# Substitutions in a nanobody against a transposase IS200-like protein

The target is a transposase IS200-like domain-containing protein from Gammaproteobacteria.

Target sequence: MKDRNSSILIENINCLTTAFRSVRNQIPFKTIALVVLPDHLHTLWELPKNDSNYSLRWRLIKTYFSKSLINSGVLLSKNKRGEYSLWQRRFWEHRIRNEVDLTTHINYIHYNPVKHKLVNLASDWQYSSIHRYIRQGIISENWGGIRDLRGNFGEEY

Starting nanobody, numbered sequentially along the chain: QVQLVESGGGLVQPGGSLRLSCAASGSLFAPDLMGWYRQAPGEQRESVASMTYFGKANYADSVKGRFTISRDNAKNTVALQMNSLKPEDTAVYYCHAEDEENLRLSEYWGQGTQVTVSS

In silico complex, binder last:
């Protein structure tokens, strides 16, 4: 499959963040960590007690983002099922089992741009929740350099 | 819209105690940071204490050991227990919240509650 939308997410980051905000206001969730790469993202959510409907949240986010792109003049095509070509079915989930598992997944998300060789230091990637963690004193701004590749940072299950 | 509502201010003698409380209302779910700022007349607003969603507390040096911040994430509330109060603590205290969900920062402020420490 040839992906000709290789930078679509970061080129339209404002449409994406607006879509996230709109859905969060409608059906709440906490974004624990987020990194937006040029054509995909990694995120970890905490859902409200007794609400496990992550699928609805994603469907709405994808819908709002696609509509925002169309309204801003980005040309999209529909497939034979009436779906816009932007979104593919590449989604998986896992349940966090403990605090170590949580920390591992947060670190995986923040380190991902270094793993993908987009930057040499995790804090050099603009589209990341790591900056929130740095500002709040949770993570050092020097965390996640190339030398940290010796450890396998977090695997999604 | 989002509102932060403070309570618990008042007049107290030096050495006394007060407990400030703040609740977030509206669509603000699980703010990243909640805390307290204060402003005395003619001075700049200054941070007093803050607590992250994960429970990491930060205090201004002038209040360490006397003030304790606590947070209830389920209720979106933050409280400040102020012990051993001094005249220098006299100020309007503002509840503050930050929400940097999905790479977009928003800040929210309460209307303020007066704390006066005077004999």
């Amino acid at each position: 499959m040839k992906d000709r939308n290789s930078s679509i997410l970061i080129e339209n980051i404002n449409c994406l963040t607006t879509a996230f905000r709109s859905v969060r206001n409608q059906i709440p969730f906490k974004t624990i960590a987020l990194v937006v790469l040029p054509d995909h993202l990694h995120t970890l959510w905490e859902l409200p007690k007794n609400d496990s409907n992550y699928s609805l949240r994603w469907r709405l986010i994808k819908t709002y983002f696609s509509k925002s792109l169309i309204n801003s003049g980005v040309l999209l095509s529909k497939n034979k099922r009436g779906e816009y070509s932007l979104w593919q079915r590449r989604f998986w989930e896992h349940r966090i089992r403990n605090e170590v598992d949580l920390t591992t997944h947060i670190n995986y998300i923040h380190y991902n741009p270094v793993k993908h060789k987009l930057v040499n230091l995790a804090s050099d990637w603009q589209y990341s929740s790591i900056h929130r963690y740095i500002r709040q004193g949770i993570i050092s701004e020097n965390w996640g350099g190339i030398r940290d590749l010796r450890g396998n940072f977090g695997e999604e299950y | 819209q989002v509102q932060l509502v403070e309570s618990g201010g008042g007049l107290v003698q030096p050495g006394g105690s007060l407990r400030l409380s703040c609740a977030a209302s509206g669509s603000l779910f699980a703010p990243d940071l909640m805390g307290w700022y204060r402003q005395a007349p003619g001075e700049q607003r200054e941070s007093v204490a803050s607590m992250t969603y994960f429970g990491k507390a930060n205090y201004a040096d002038s209040v360490k050991g006397r003030f304790t911040i606590s947070r209830d994430n389920a209720k979106n509330t933050v409280a400040l227990q102020m012990n051993s109060l001094k005249p220098e603590d006299t100020a309007v205290y503002y509840c503050h919240a930050e929400d940097e969900e999905n790479l977009r920062l928003s800040e929210y402020w309460g209307q303020g509650t007066q704390v006066t420490v005077s004999s």

All structures and binding outcomes here are computed predictions, not measurements.

## Glutamate 101 to glutamine

Does the binder's Glu101, in CDR3, need its charge, given that it forms salt bridges with target Arg24 and Lys30 and hydrogen bonds with Thr31?

No: predicted affinity is higher, and the substitution is kept. Glutamine still lies against all three residues and bonds to the Thr31 backbone. A neutral amide may be less costly to bury here than an acid.

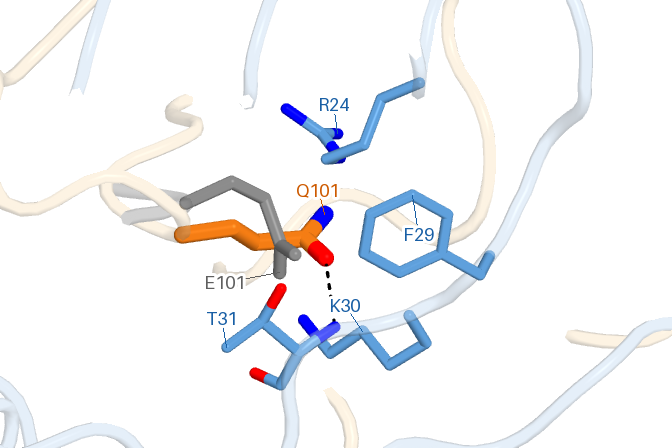
Glutamate 101 (gray) to glutamine (orange), with target Arg24, Lys30 and Thr31 in blue. The close-ups each come from a single predicted structure, whose polar contacts are dashed; the text goes by what most predictions agree on, which may be fewer bonds.

## Phenylalanine 29 to leucine, aspartate 99 to glutamine

The binder's Phe29, in CDR1, rests against target Pro28, Phe29, Lys30 and Pro48, while CDR3's Asp99 pairs with target Arg24. What if both change?

Predicted affinity is far lower than for the best design so far. The variant cannot be placed reliably on the target, so contacts offer no explanation.

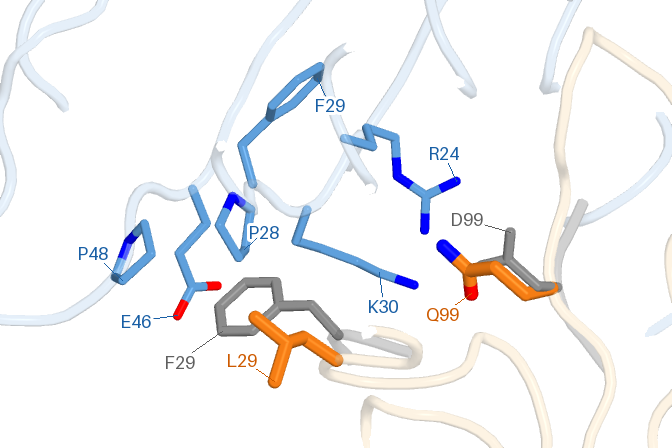
Phenylalanine 29 to leucine and aspartate 99 to glutamine, overlaid on the earlier pose near target Arg24, Pro28 and Pro48.

## Leucine 28 to isoleucine, asparagine 102 to phenylalanine, leucine 105 to arginine

CDR1's Leu28 has no stable contact. In CDR3, Asn102 meets target Thr17, Phe20 and Arg21, and Leu105 grazes target Arg135. How does replacing them play out?

The predicted effect is positive, and all three carry forward. Phe102 reaches a largely hydrophobic target patch of Ile13, Leu16, Thr17, Phe20, Leu34 and Val36. Ile28 stays free, and Arg105 lies against target Arg135 despite their like charges. Filling the patch is a plausible reason, though no substitution is tested alone.

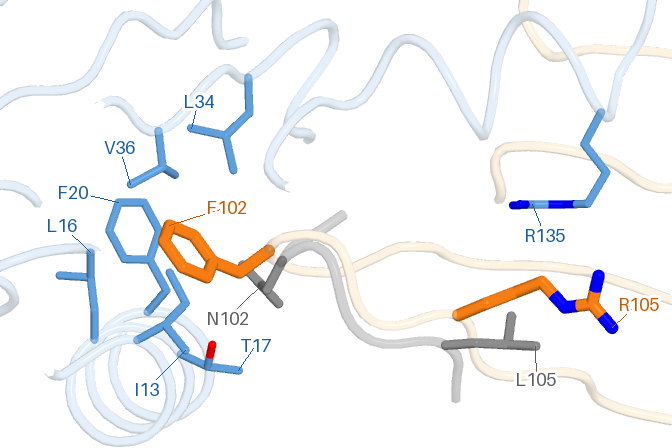
Asparagine 102 to phenylalanine and leucine 105 to arginine, with target Ile13, Phe20, Leu34 and Arg135.

## Tyrosine 53 to arginine

Can arginine stand in for CDR2's Tyr53, which leans on target Lys30 and hydrogen-bonds to Glu46?

Predicted affinity is lower. Arg53 forms a salt bridge with Glu46 but brings positive charge close to Lys30, and CDR1 loses two backbone hydrogen bonds to the target. These costs may outweigh the new pairing.

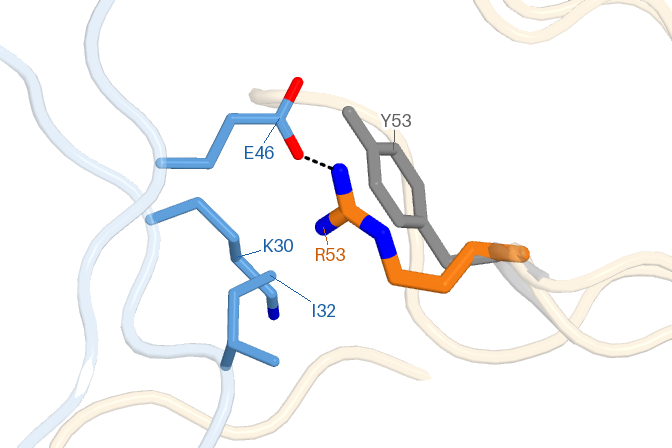
Tyrosine 53 to arginine, with target Lys30, Ile32 and Glu46.

## Leucine 103 to valine, arginine 105 to tryptophan

In CDR3, Leu103 touches target Leu34, Tyr127, Ser128 and Ser129, and Arg105 adjoins target Arg135. What comes of shortening one and making the other aromatic?

The predicted effect is strongly negative. Val103 misses both serines, Trp105 settles against target Ser129 and Arg132, and binder Glu100 loses its salt bridge to Arg135. Either substitution could be responsible.

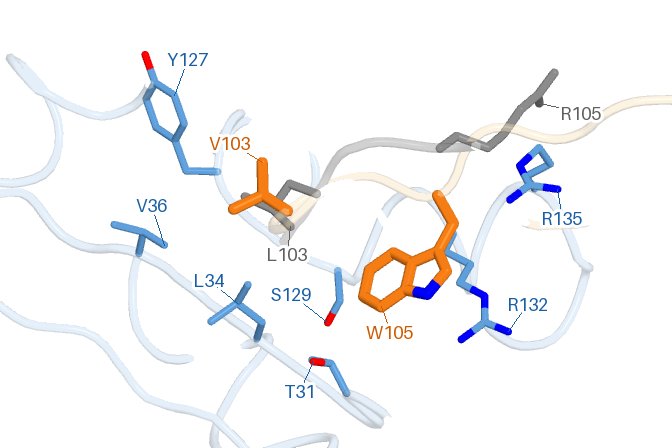
Leucine 103 to valine and arginine 105 to tryptophan, with target Leu34, Tyr127, Arg132 and Arg135.

## Threonine 52 to serine, arginine 104 to lysine

CDR2's Thr52 touches target Ile138, while CDR3's Arg104 hydrogen-bonds to target Asn14 and lies against Thr17. Do conservative replacements matter here?

Predicted affinity is about the same, so the best design so far stands. Ser52 only brushes target Gln136 and Ile138, and Lys104 hardly reaches target Arg21, suggesting the original contacts contribute little.

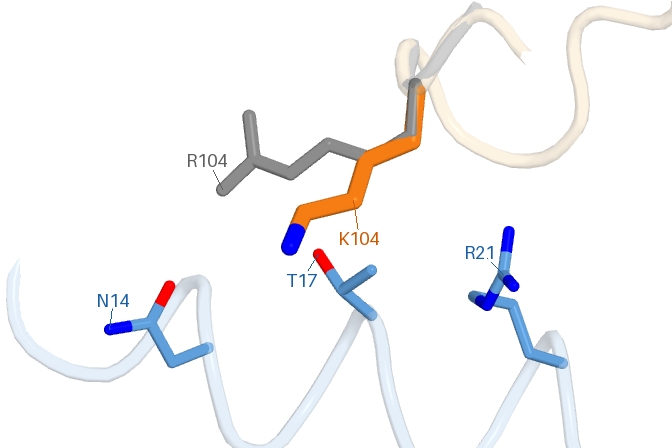
Arginine 104 to lysine, with target Asn14, Thr17 and Arg21.

## Phenylalanine 29 to tyrosine, tyrosine 53 to arginine, phenylalanine 54 to leucine

Binder Phe29 covers the target's Pro28 and Pro48 loops, Tyr53 meets target Lys30 and Glu46, and CDR2's Phe54 meets target Ile32 and Tyr133. What happens when all three aromatics change?

Predicted affinity is much lower. Tyr29 and Arg53 both make polar contacts with Glu46, but Leu54 finds no lasting partner. Arg53 is already unfavorable alone, and the lost Phe54 packing may add to the cost.

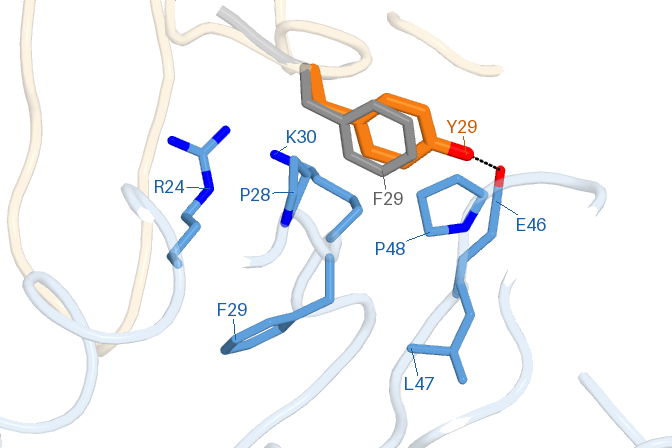
Phenylalanine 29 to tyrosine, with target Pro28, Lys30, Glu46 and Pro48.

## Tyrosine 53 to isoleucine

How does a purely hydrophobic side chain fare where binder Tyr53 contacts target Lys30 and Glu46?

The predicted effect is negative. Ile53 scarcely reaches Lys30 and cannot hydrogen-bond to Glu46. Together with the arginine result, this suggests the site prefers a long, uncharged ring with a polar tip.

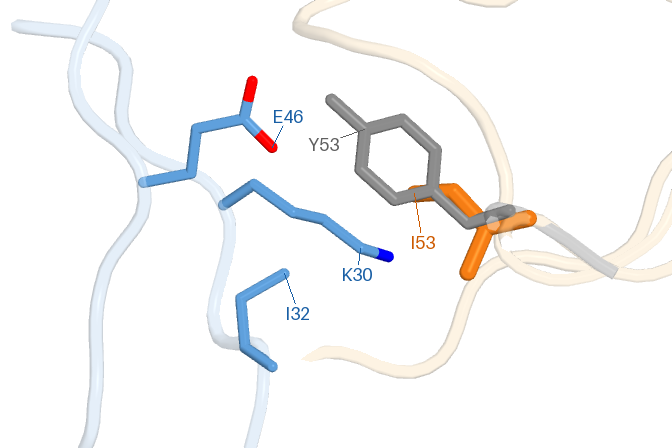
Tyrosine 53 to isoleucine, with target Lys30, Ile32 and Glu46.

## Aspartate 32 to isoleucine, threonine 52 to proline, aspartate 99 to glutamate

CDR1's Asp32 forms salt bridges with target Lys30 and Arg132. Binder Thr52 touches target Ile138, and binder Asp99 pairs with target Arg24. What follows from replacing the three?

Predicted affinity comes out far lower. Binder Ile32 makes neither salt bridge, Glu99 pairs with Lys30 instead of Arg24, and Pro52 still touches Ile138. Removing an acid between two basic residues is a likely cost, though proline could also strain CDR2.

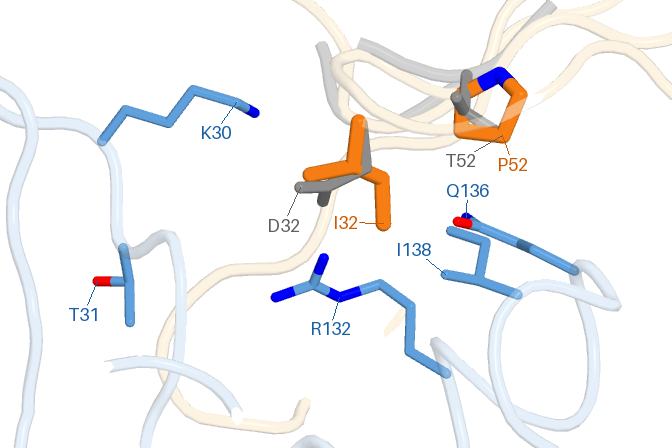
Aspartate 32 to isoleucine and threonine 52 to proline, with target Lys30, Arg132 and Ile138.

## Aspartate 32 to glutamate, phenylalanine 54 to leucine, phenylalanine 102 to leucine

Binder Asp32 bridges target Lys30 and Arg132, Phe54 sits on target Ile32 and Tyr133, and Phe102 fills the hydrophobic patch. Is it enough to keep an acid and two hydrophobic residues?

Evidently not, as the predicted effect is sharply negative. Glu32 loses the Arg132 salt bridge, Leu54 keeps only Tyr133, and Leu102 misses target Ile13 and Val36. Shape seems to matter, but the three contributions cannot be separated.

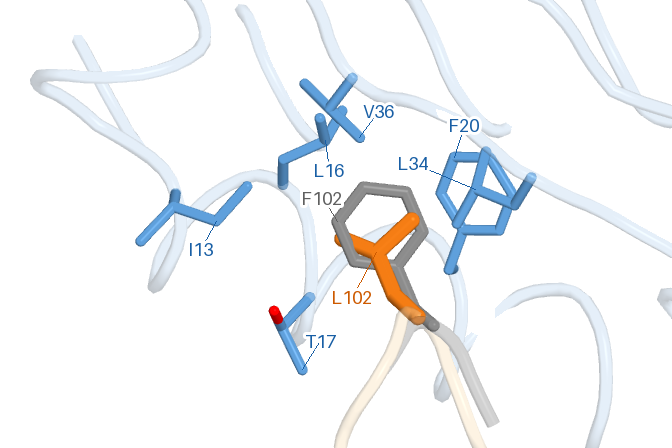
Phenylalanine 102 to leucine, with target Ile13, Phe20, Leu34 and Val36.

## Threonine 52 to serine, tyrosine 53 to arginine

What if CDR2's Thr52, against target Ile138, changes along with its neighbor Tyr53, against target Lys30 and Glu46?

This variant has lower predicted affinity. Ser52 keeps the Ile138 contact, and Arg53 pairs with Glu46 but leaves Lys30. CDR1 again loses two backbone hydrogen bonds, as with arginine alone, which points to Arg53 as the cause.

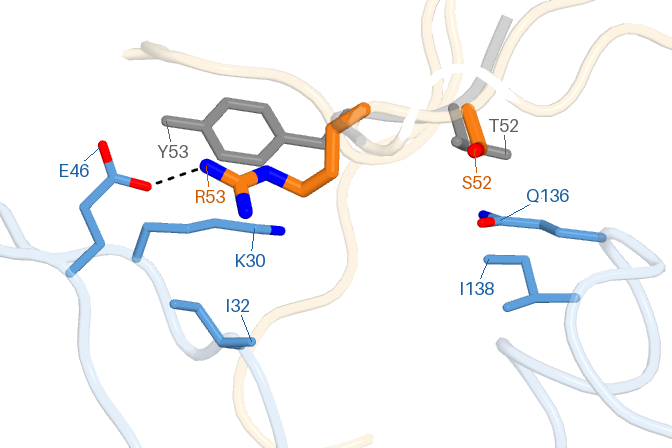
Tyrosine 53 to arginine and threonine 52 to serine, with target Lys30, Glu46 and Ile138.

## Threonine 52 to serine

What does serine do on its own where binder Thr52 meets target Ile138?

The predicted effect is roughly neutral, and threonine stays. Ser52 touches target Gln136 and Ile138, so threonine's methyl group appears dispensable.

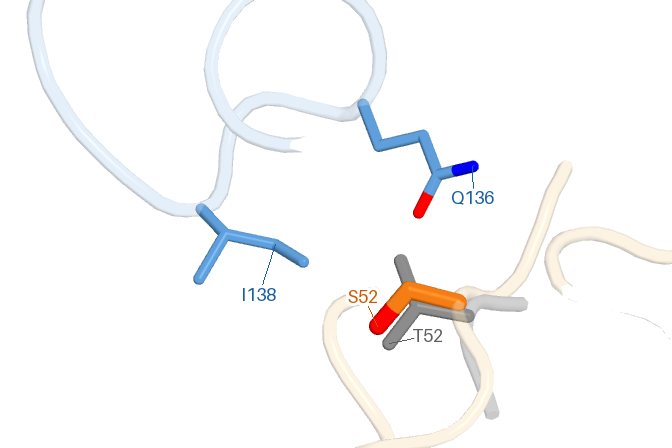
Threonine 52 to serine, with target Gln136 and Ile138.

## Proline 31 to phenylalanine, glutamate 107 to glutamine

CDR1's Pro31 only skims target Lys30, and CDR3's Glu107 has no regular partner. Do such peripheral positions make a difference?

They do: predicted affinity is higher, making this the best design so far. Neither new residue gains a contact, but binder Ile28 now reaches target Pro28 and Pro48, and binder Phe29 reaches target Glu46 while losing its backbone bond to Arg24. CDR1 may settle differently without proline, though the contacts give no clear explanation and Gln107 may contribute.

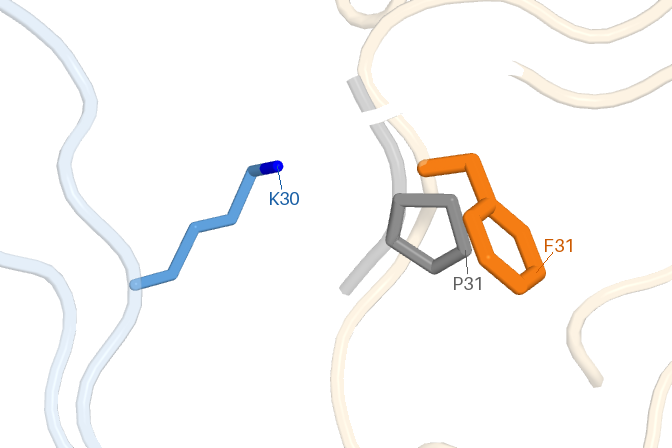
Proline 31 to phenylalanine, with target Lys30.

## Phenylalanine 29 to asparagine, leucine 33 to arginine

Binder Phe29 now spans target residues 28 to 30 and 46 to 48, and binder Leu33 touches target Gln136. How do polar side chains fare at these CDR1 positions?

The predicted effect is large and negative. Asn29 hydrogen-bonds to target Arg24 and the target Phe29 backbone but leaves residues 46 to 48, while Arg33 approaches target Arg135. Lost packing and charge repulsion could both play a part.

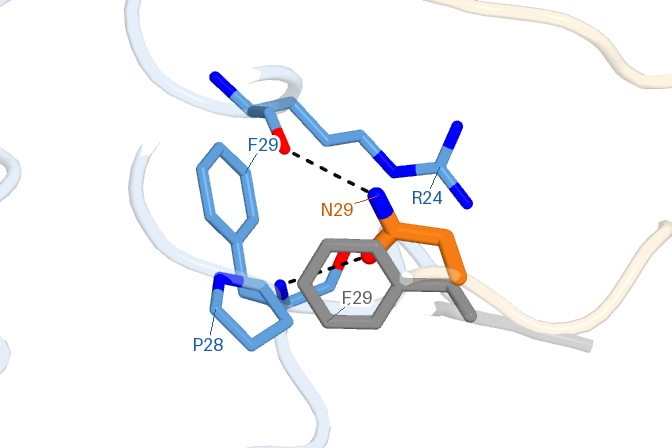
Phenylalanine 29 to asparagine, with the old binder overlaid on the new pose near target Arg24, Pro28 and Phe29.

## Threonine 52 to serine, alongside Phe31 and Gln107

Binder Thr52 still lies against target Ile138. Does serine behave differently in the updated design?

Predicted affinity is again essentially unchanged, and the substitution is not kept. Ser52 preserves the Ile138 contact, so either small hydroxyl side chain seems adequate.

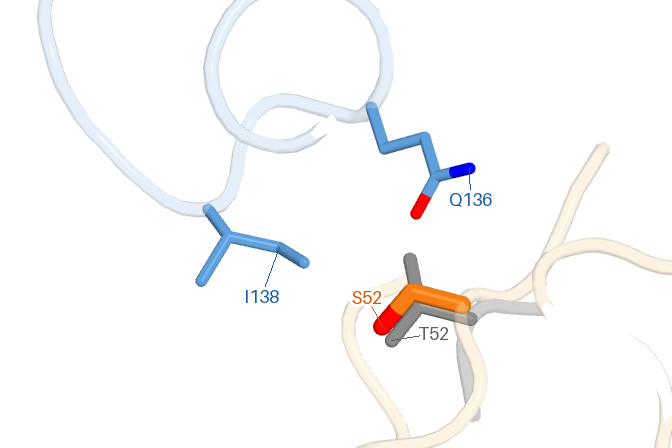
Threonine 52 to serine, beside target Gln136 and Ile138.

## Phenylalanine 102 to tryptophan, leucine 103 to isoleucine

Binder Phe102 occupies the hydrophobic patch, and Leu103 contacts target Leu34 and residues 127 to 129. What do a larger ring and different branching bring?

They bring lower predicted affinity. Trp102 gains target Leu41 and a hydrogen bond to Thr17 but loses Ile13, and Ile103 makes only glancing contacts. The bigger ring may displace its neighbor, or isoleucine may simply fit less well.

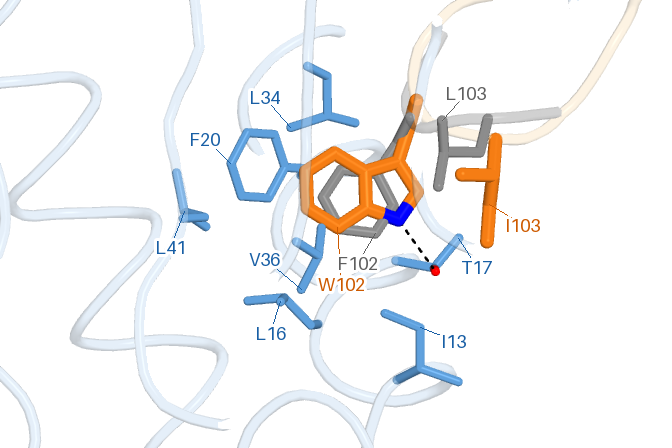
Phenylalanine 102 to tryptophan and leucine 103 to isoleucine, with target Ile13, Thr17, Leu34 and Leu41.

## Arginine 104 to lysine

Binder Arg104 now sits near the similarly charged target Arg21. Does lysine alter anything?

The predicted effect is negligible, so arginine remains. Lys104 puts the same charge near Arg21, which probably explains the similarity.

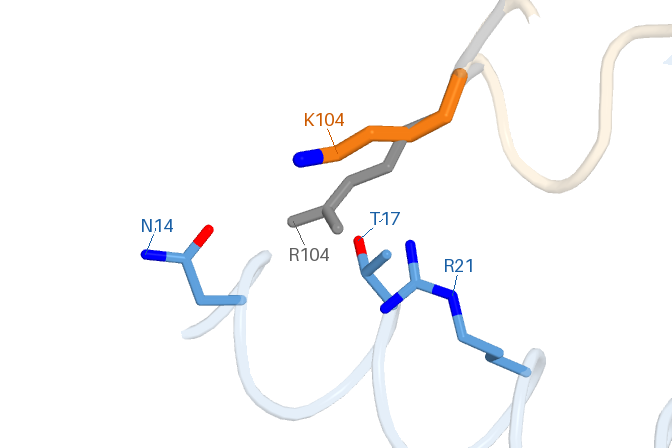
Arginine 104 to lysine, beside target Asn14, Thr17 and Arg21.

## Which design comes out best?

The best design combines leucine 28 to isoleucine, proline 31 to phenylalanine, glutamate 101 to glutamine, asparagine 102 to phenylalanine, leucine 105 to arginine and glutamate 107 to glutamine. Its predicted affinity is far higher than the starting nanobody's, and its interface is modelled with confidence.

Final sequence: QVQLVESGGGLVQPGGSLRLSCAASGSIFAFDLMGWYRQAPGEQRESVASMTYFGKANYADSVKGRFTISRDNAKNTVALQMNSLKPEDTAVYYCHAEDEQFLRRSQYWGQGTQVTVSS

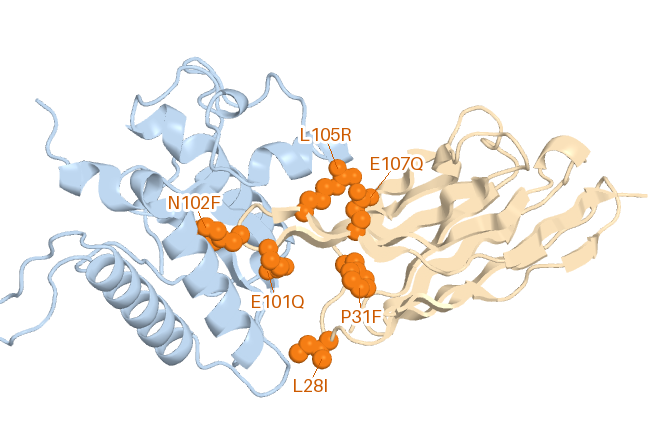
The final complex, with the target in pale blue, the binder in pale orange and the changed side chains as orange spheres.

## What does this target want from a binder?

The predictions favor well-fitted hydrophobic side chains: binder Phe102 on the patch around target Phe20, Leu103 against target Leu34 and Tyr127, Phe29 across target Pro28 and Pro48, and Phe54 beside target Tyr133. Every variant replacing one of these fares worse, though always with other substitutions present.

They also favor acids at binder positions 32, 98, 99 and 100, facing target Arg24, Lys30, Arg132 and Arg135, although 98 and 100 are never varied. Single substitutions show that a salt bridge is not always preferred: neutral glutamine beats glutamate at binder position 101, and tyrosine beats both arginine and isoleucine at 53.

The binder's peripheral Phe31 and Gln107 are favored as a pair, while serine at 52 and lysine at 104 are tolerated. The predictions argue against shrinking the aromatic anchors, disturbing binder Asp32, combining Trp102 with Ile103, or giving up broad packing for new polar contacts.